The target is large ribosomal subunit protein bL21 from Corynebacterium aurimucosum.

Target sequence: MYAIVKTGGKQYKVAEGDLVKVEKIEGEPGSSVALTPVLLVDGATVKSKAADLEKVSVSAEIVEQGKGPKIDILKYKNKTGYKRRLGHRQPVTTLKITGIK

Starting antibody Fv, with heavy chain (HC) and light chain (LC) each numbered sequentially: VH: EVKLQQSGAELVKPGASVKLSCTASGFTVTKYPIHWVKQRPGQGLEWIGRIYSEYDSIKYDPKFQGKATITVDMYSNIAYLRLTSLTSEDTAVYYCGRRTAPTGLDLWGAGTTVTVSS VL: DIELTQSPSSVPVTLGESVSISCRSSTSLVLPGVEIQLYWFLQRPGQSPQLLIYYASNRASGVSDRFSGSGSGTDFTLRISRVEAGDFGVYYCLQTSYAPYTFGSGTKLEIK

Every structure and outcome here is a computed prediction, and none comes from measurement.

## Candidate 1: HC 57, LC 33

In the HC S57N + LC G33R variant, the predicted interaction with the target is strengthened. In CDR-L1, arginine trades glycine's backbone hydrogen bond to target A34 for a hydrogen bond to target T7 and packing against I25. HC N57 only grazes target P29 and V63. Arginine's reach may explain the gain, though neither mutation is tested alone. This becomes the incumbent.

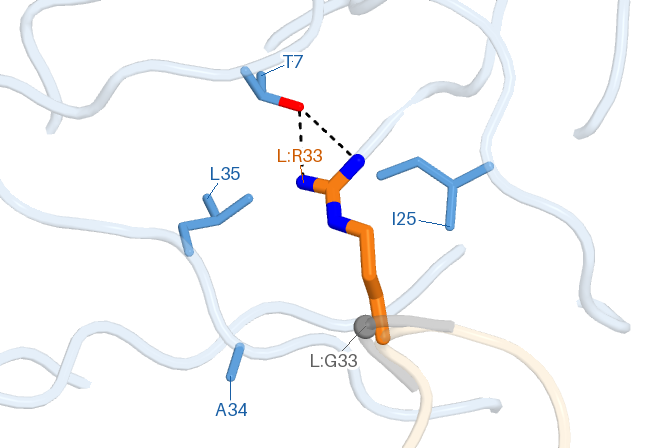
LC G33R near target T7, I25 and A34, with the old side chain gray, the new one orange and target residues blue. Dashes in these pictures mark polar contacts in a single prediction; some don't hold up in repeat predictions, and the text doesn't count them.

## Candidate 2: HC 55, LC 99

The binder bearing HC Y55I + LC A99V is predicted to engage the target less tightly than the incumbent does. HC Y55, in CDR-H2, rests on target L19 and V63, while LC A99 hardly reaches target E28. Isoleucine may cover that hydrophobic patch less well than a ring, but the variant cannot be placed reliably. The incumbent stays.

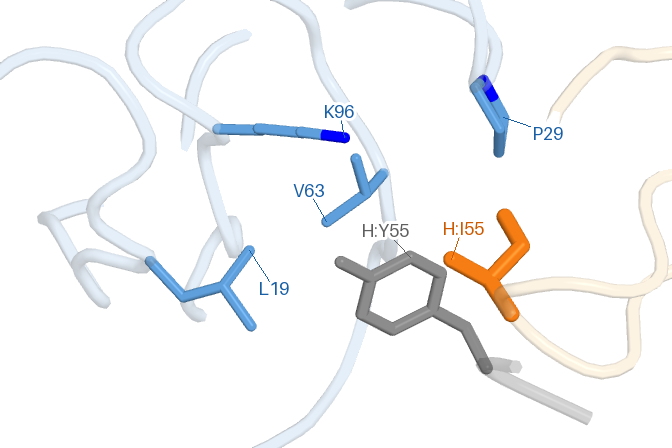
HC Y55I with target L19 and V63.

## Candidate 3: HC 33, LC 31

HC P33L + LC L31Q is flagged for a predicted affinity gain. In CDR-H1, leucine packs against target P29 where proline has no steady contact, and HC Y52 gains a hydrogen bond to target E61. LC Q31 touches target E26 more lightly than the leucine it replaces, so the contacts suggest, without proving, a heavy-chain benefit. Both mutations carry forward.

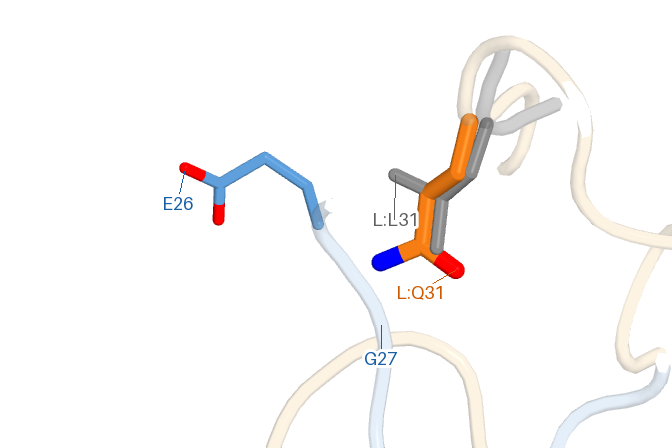
LC L31Q beside target E26 and G27.

## Candidate 4: HC 33 and 57

The expectation is that HC L33P + HC N57S greatly weakens binding. These reversions remove leucine's packing on target P29 and asparagine's light contact with target V63 and E64. The bond from HC Y52 to target E61 also disappears. At least one of HC L33 and N57 therefore appears important, and the incumbent keeps both.

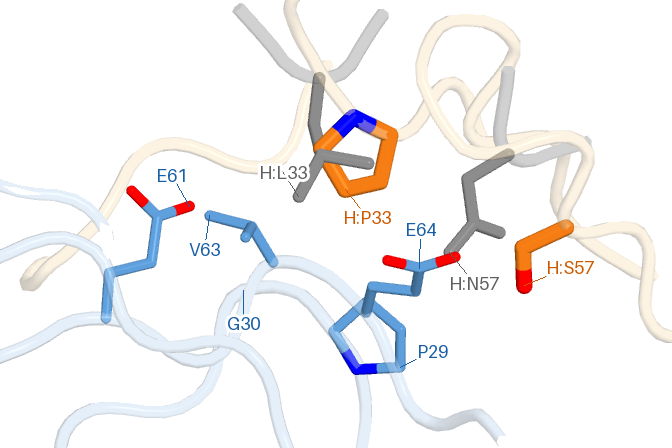
HC L33P + HC N57S near target P29, E61 and V63.

## Candidate 5: HC 99, LC 35

According to the prediction, HC R99H + LC E35P makes the binder better at holding the target. In CDR-H3, histidine keeps arginine's hydrogen bond to the target G30 backbone. Proline, which has no backbone NH, loses glutamate's backbone bond to target S32.

Nearby, LC Q31 settles against target E26, LC V34 meets target S31, and LC R33 bonds to the target A34 backbone. Proline may favor a useful CDR-L1 shape, outweighing packing lost at HC 99 and 101 and LC 35, 37 and 55. The pair joins the incumbent.

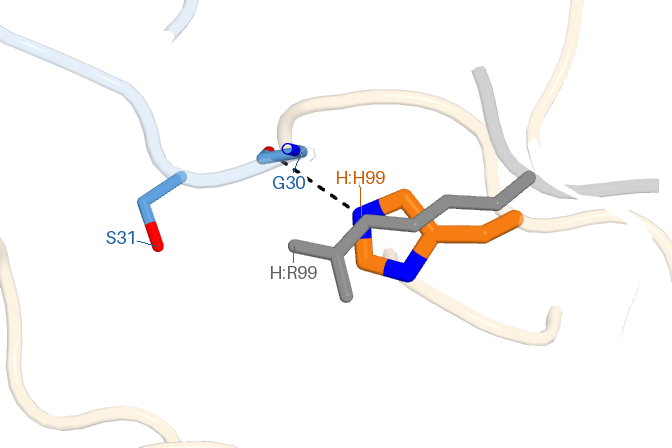
HC R99H beside target G30 and S31.

## Candidate 6: HC 33 and 55

In the HC L33E + HC Y55S variant, the modelled interaction is greatly weakened. Polar side chains replace those covering target P29, L19 and V63, and no dependable binding arrangement emerges. Lost hydrophobic contact is a plausible cause, perhaps worsened by placing an acid near target E61. Neither mutation is kept.

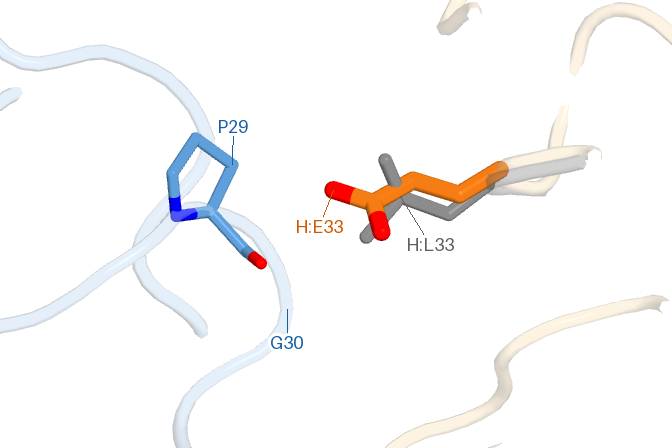
HC L33E, overlaid on the earlier design's pose, near target P29 and G30.

## Candidate 7: HC 33, 50 and 57

The binder bearing HC L33R + HC R50Y + HC N57Q is predicted to engage far less tightly than the incumbent. HC R33 adds a salt bridge to target E61 and a bond to the I62 backbone, while HC Q57 preserves asparagine's bond to the target V63 backbone. HC Y50 gives up arginine's salt bridge to target E28, which HC K59 takes over.

HC Y52, however, loses its hold on target E61 and V63, so the new arginine may be displacing a more valuable contact. The incumbent stands.

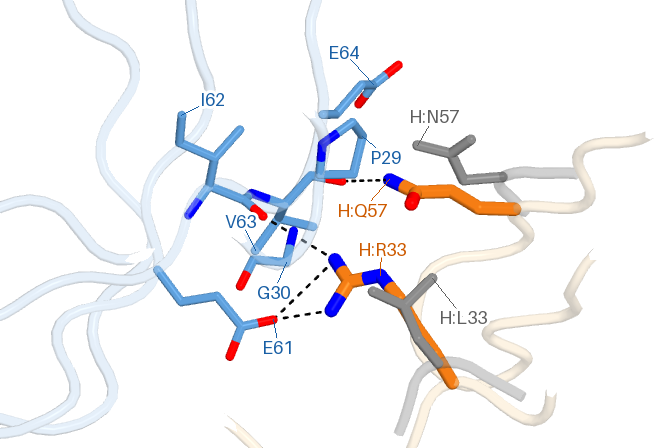
HC L33R + HC N57Q with target P29, E61, I62 and V63.

## Candidate 8: HC 33, LC 98

HC L33F + LC Y98I is flagged for a large predicted affinity loss. Phenylalanine spreads beyond target P29 onto G30, E61 and V63, but HC Y52 again loses target E61. In CDR-L3, isoleucine cannot supply tyrosine's hydrogen bond to target E26. Extra packing seems a poor exchange for these polar contacts, and the candidate is dropped.

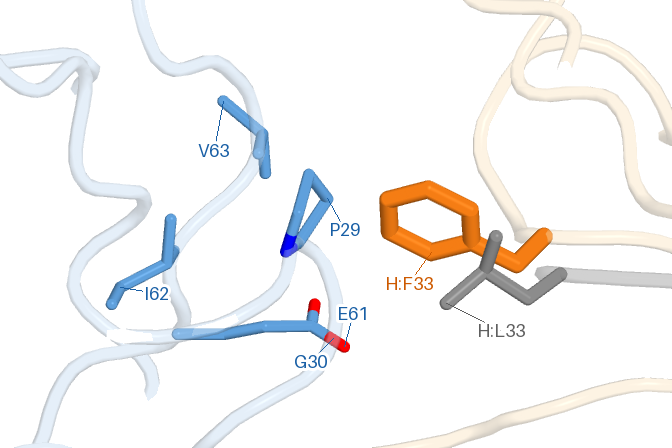
HC L33F among target P29, G30, E61 and V63.

## Candidate 9: HC 55, LC 33

HC Y55D + LC R33P is expected to weaken binding sharply. Aspartate puts a charge where a ring covers target L19 and V63, and proline lacks arginine's reach toward target T7 and I25. Either could be responsible, since the variant has no trustworthy pose to inspect. The incumbent is unchanged.

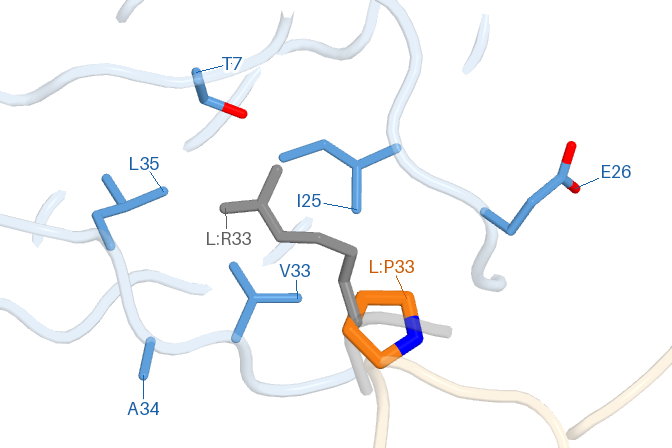
LC R33P near target T7, I25 and A34.

## Candidate 10: HC 55 and 102, LC 96

By the prediction, HC Y55F + HC P102E + LC T96R improves the binder's hold on the target. Phenylalanine still covers target L19 and V63, suggesting that tyrosine's hydroxyl is dispensable. In CDR-L3, where threonine only brushes target E28, arginine hydrogen-bonds to target S31 and the P29 backbone.

HC 102 goes from grazing target S32 to no steady contact. HC A101 gains packing on target S32 and E61, while HC L33 eases off target P29. Credit cannot be divided among the three mutations, and all carry forward.

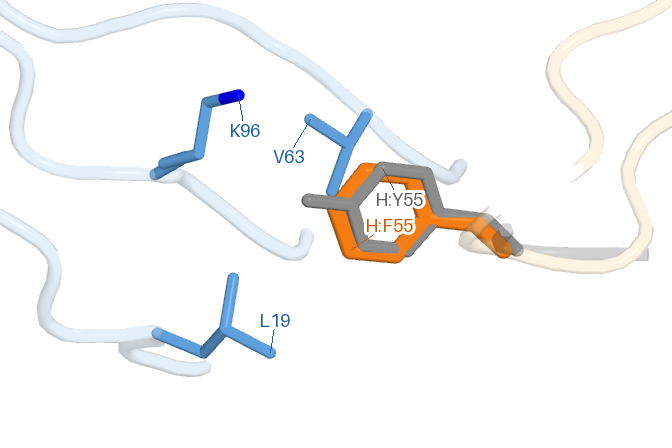
HC Y55F with target L19, V63 and K96.

## Candidate 11: HC 50, LC 34

In the HC R50M + LC V34N variant, the computed interaction is weakened. Methionine retains packing against target P29 but cannot form arginine's salt bridge with target E28, which passes to HC K59. LC N34 stays against target S31 and adds a bond to the E26 backbone. These gains may not repay the loss of HC R50, so the incumbent's arginine looks useful. Neither mutation is kept.

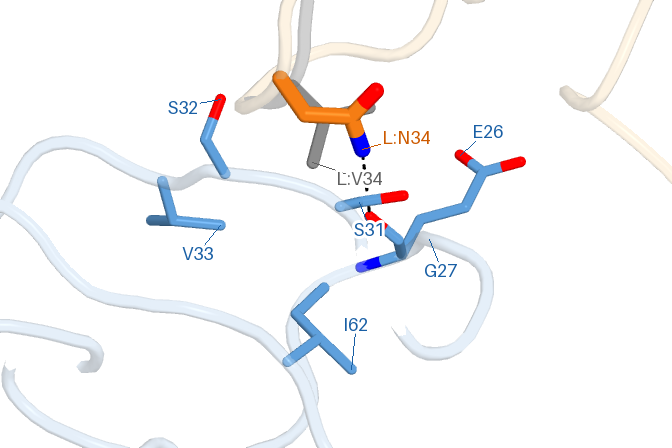
LC V34N near target E26 and S31.

## Candidate 12: HC 101, LC 96

The binder bearing HC A101S + LC R96T is predicted to engage about as tightly as the incumbent. Serine lies against target S32 and E61 as alanine does. Threonine forfeits arginine's bonds to target P29 and S31, and HC H99 loses target G30, while HC L33 regains target P29. The contacts do not readily explain the tie. The incumbent stays.

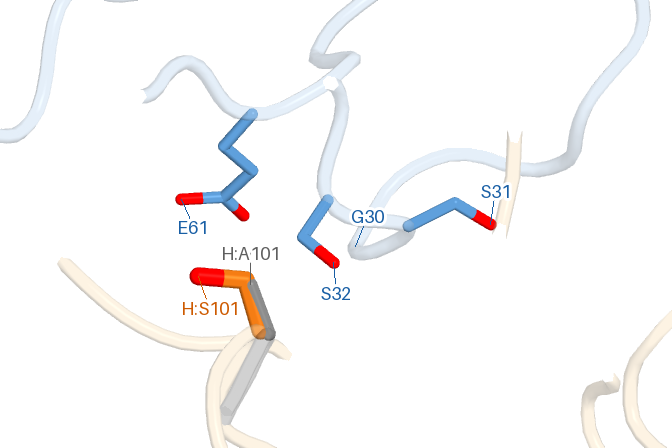
HC A101S beside target S32 and E61.

## Candidate 13: HC 52, LC 101

HC Y52F + LC Y101K is flagged for a steep fall in predicted affinity. Without the hydroxyl, HC F52 keeps target V63 but loses E61. LC K101 forms no steady contact, despite a charge that might suit target E28, where tyrosine both packs and hydrogen-bonds. HC N57 also loses its bond to target V63. Either tyrosine may be critical, and both are retained.

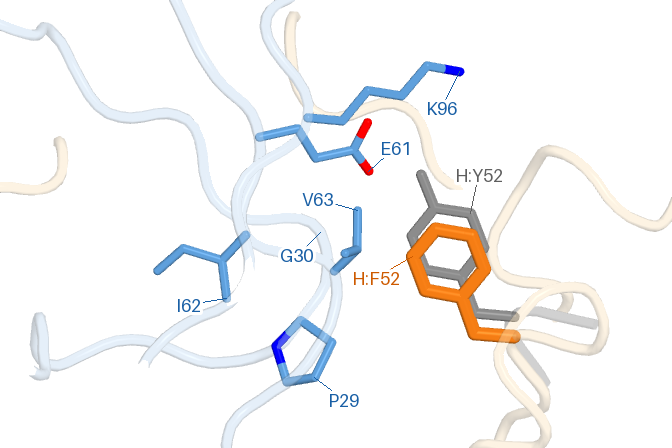
HC Y52F near target E61 and V63.

## Candidate 14: LC 96 and 99

LC R96H + LC A99K is expected to leave binding about unchanged. Histidine lacks arginine's bonds to target P29 and S31. Lysine turns alanine's faint contact with target E28 into a salt bridge, but HC R50 loses its own bridge there and its packing on target P29. The acid seems merely to change partners, and the incumbent remains.

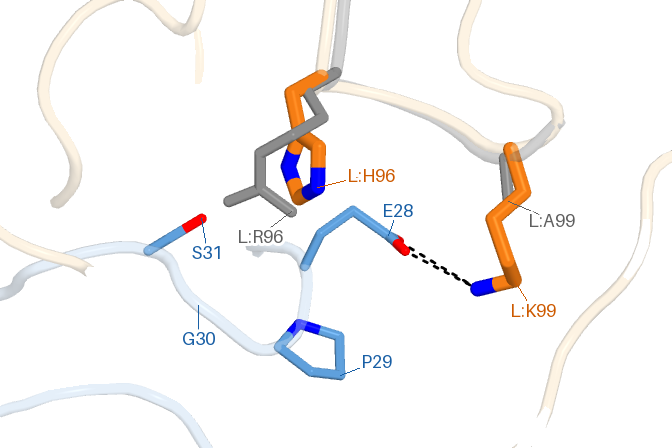
LC R96H + LC A99K with target E28, P29 and S31.

## Candidate 15: HC 33, LC 31 and 35

According to the prediction, HC L33Y + LC Q31F + LC P35H makes the binder much worse at holding the target. HC Y33 presses on target P29 and G30, which leucine only skims, and bonds to the G30 and I62 backbones. LC F31 extends packing from target E26 to G27, and LC H35 restores the backbone bond to target S32.

Yet HC Y52 loses target E61, as it does with arginine or phenylalanine at HC 33, which suggests crowding. The candidate is set aside.

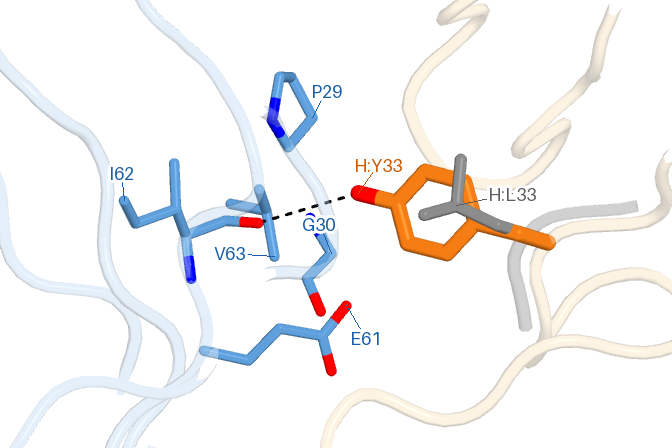
HC L33Y among target P29, G30, E61 and I62.

## What this target wants

The best design is candidate 10, with a confidently modelled interface and far better predicted binding than the start. It carries HC P33L + Y55F + S57N + R99H + P102E and LC L31Q + G33R + E35P + T96R.

Final sequence: VH: EVKLQQSGAELVKPGASVKLSCTASGFTVTKYLIHWVKQRPGQGLEWIGRIYSEFDNIKYDPKFQGKATITVDMYSNIAYLRLTSLTSEDTAVYYCGRHTAETGLDLWGAGTTVTVSS VL: DIELTQSPSSVPVTLGESVSISCRSSTSLVQPRVPIQLYWFLQRPGQSPQLLIYYASNRASGVSDRFSGSGSGTDFTLRISRVEAGDFGVYYCLQRSYAPYTFGSGTKLEIK

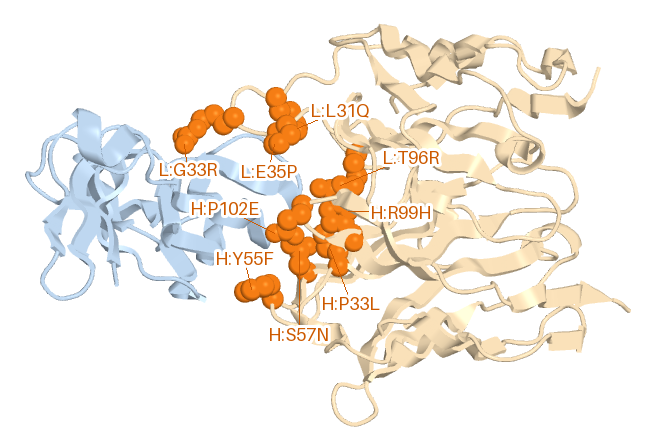
The final complex, with the target pale blue, the binder pale orange and side chains that differ from the start as orange spheres.

The predictions most consistently favor tyrosine at HC 52, hydrogen-bonded to target E61. Every candidate seen to lose that bond fares far worse. They also favor a moderate aliphatic residue, leucine, at HC 33, an aromatic ring at HC 55 over target L19 and V63, and an amide at HC 57 for the target V63 backbone.

Around the target's acidic loop, they favor hydrogen-bond donors: HC R50 and LC Y101 at target E28, and LC Y98 at target E26. The preferred CDR-L1 combines LC Q31 and P35 with LC R33, which reaches target T7, I25 and A34. LC 96 and HC 101 appear more tolerant.

The predictions disfavor proline, charged or aromatic residues at HC 33, nonaromatic replacements at HC 55, and removal of HC R50, although each preference is inferred from combined mutations. Added contacts are a poor bargain when they cost HC Y52 its bond to target E61.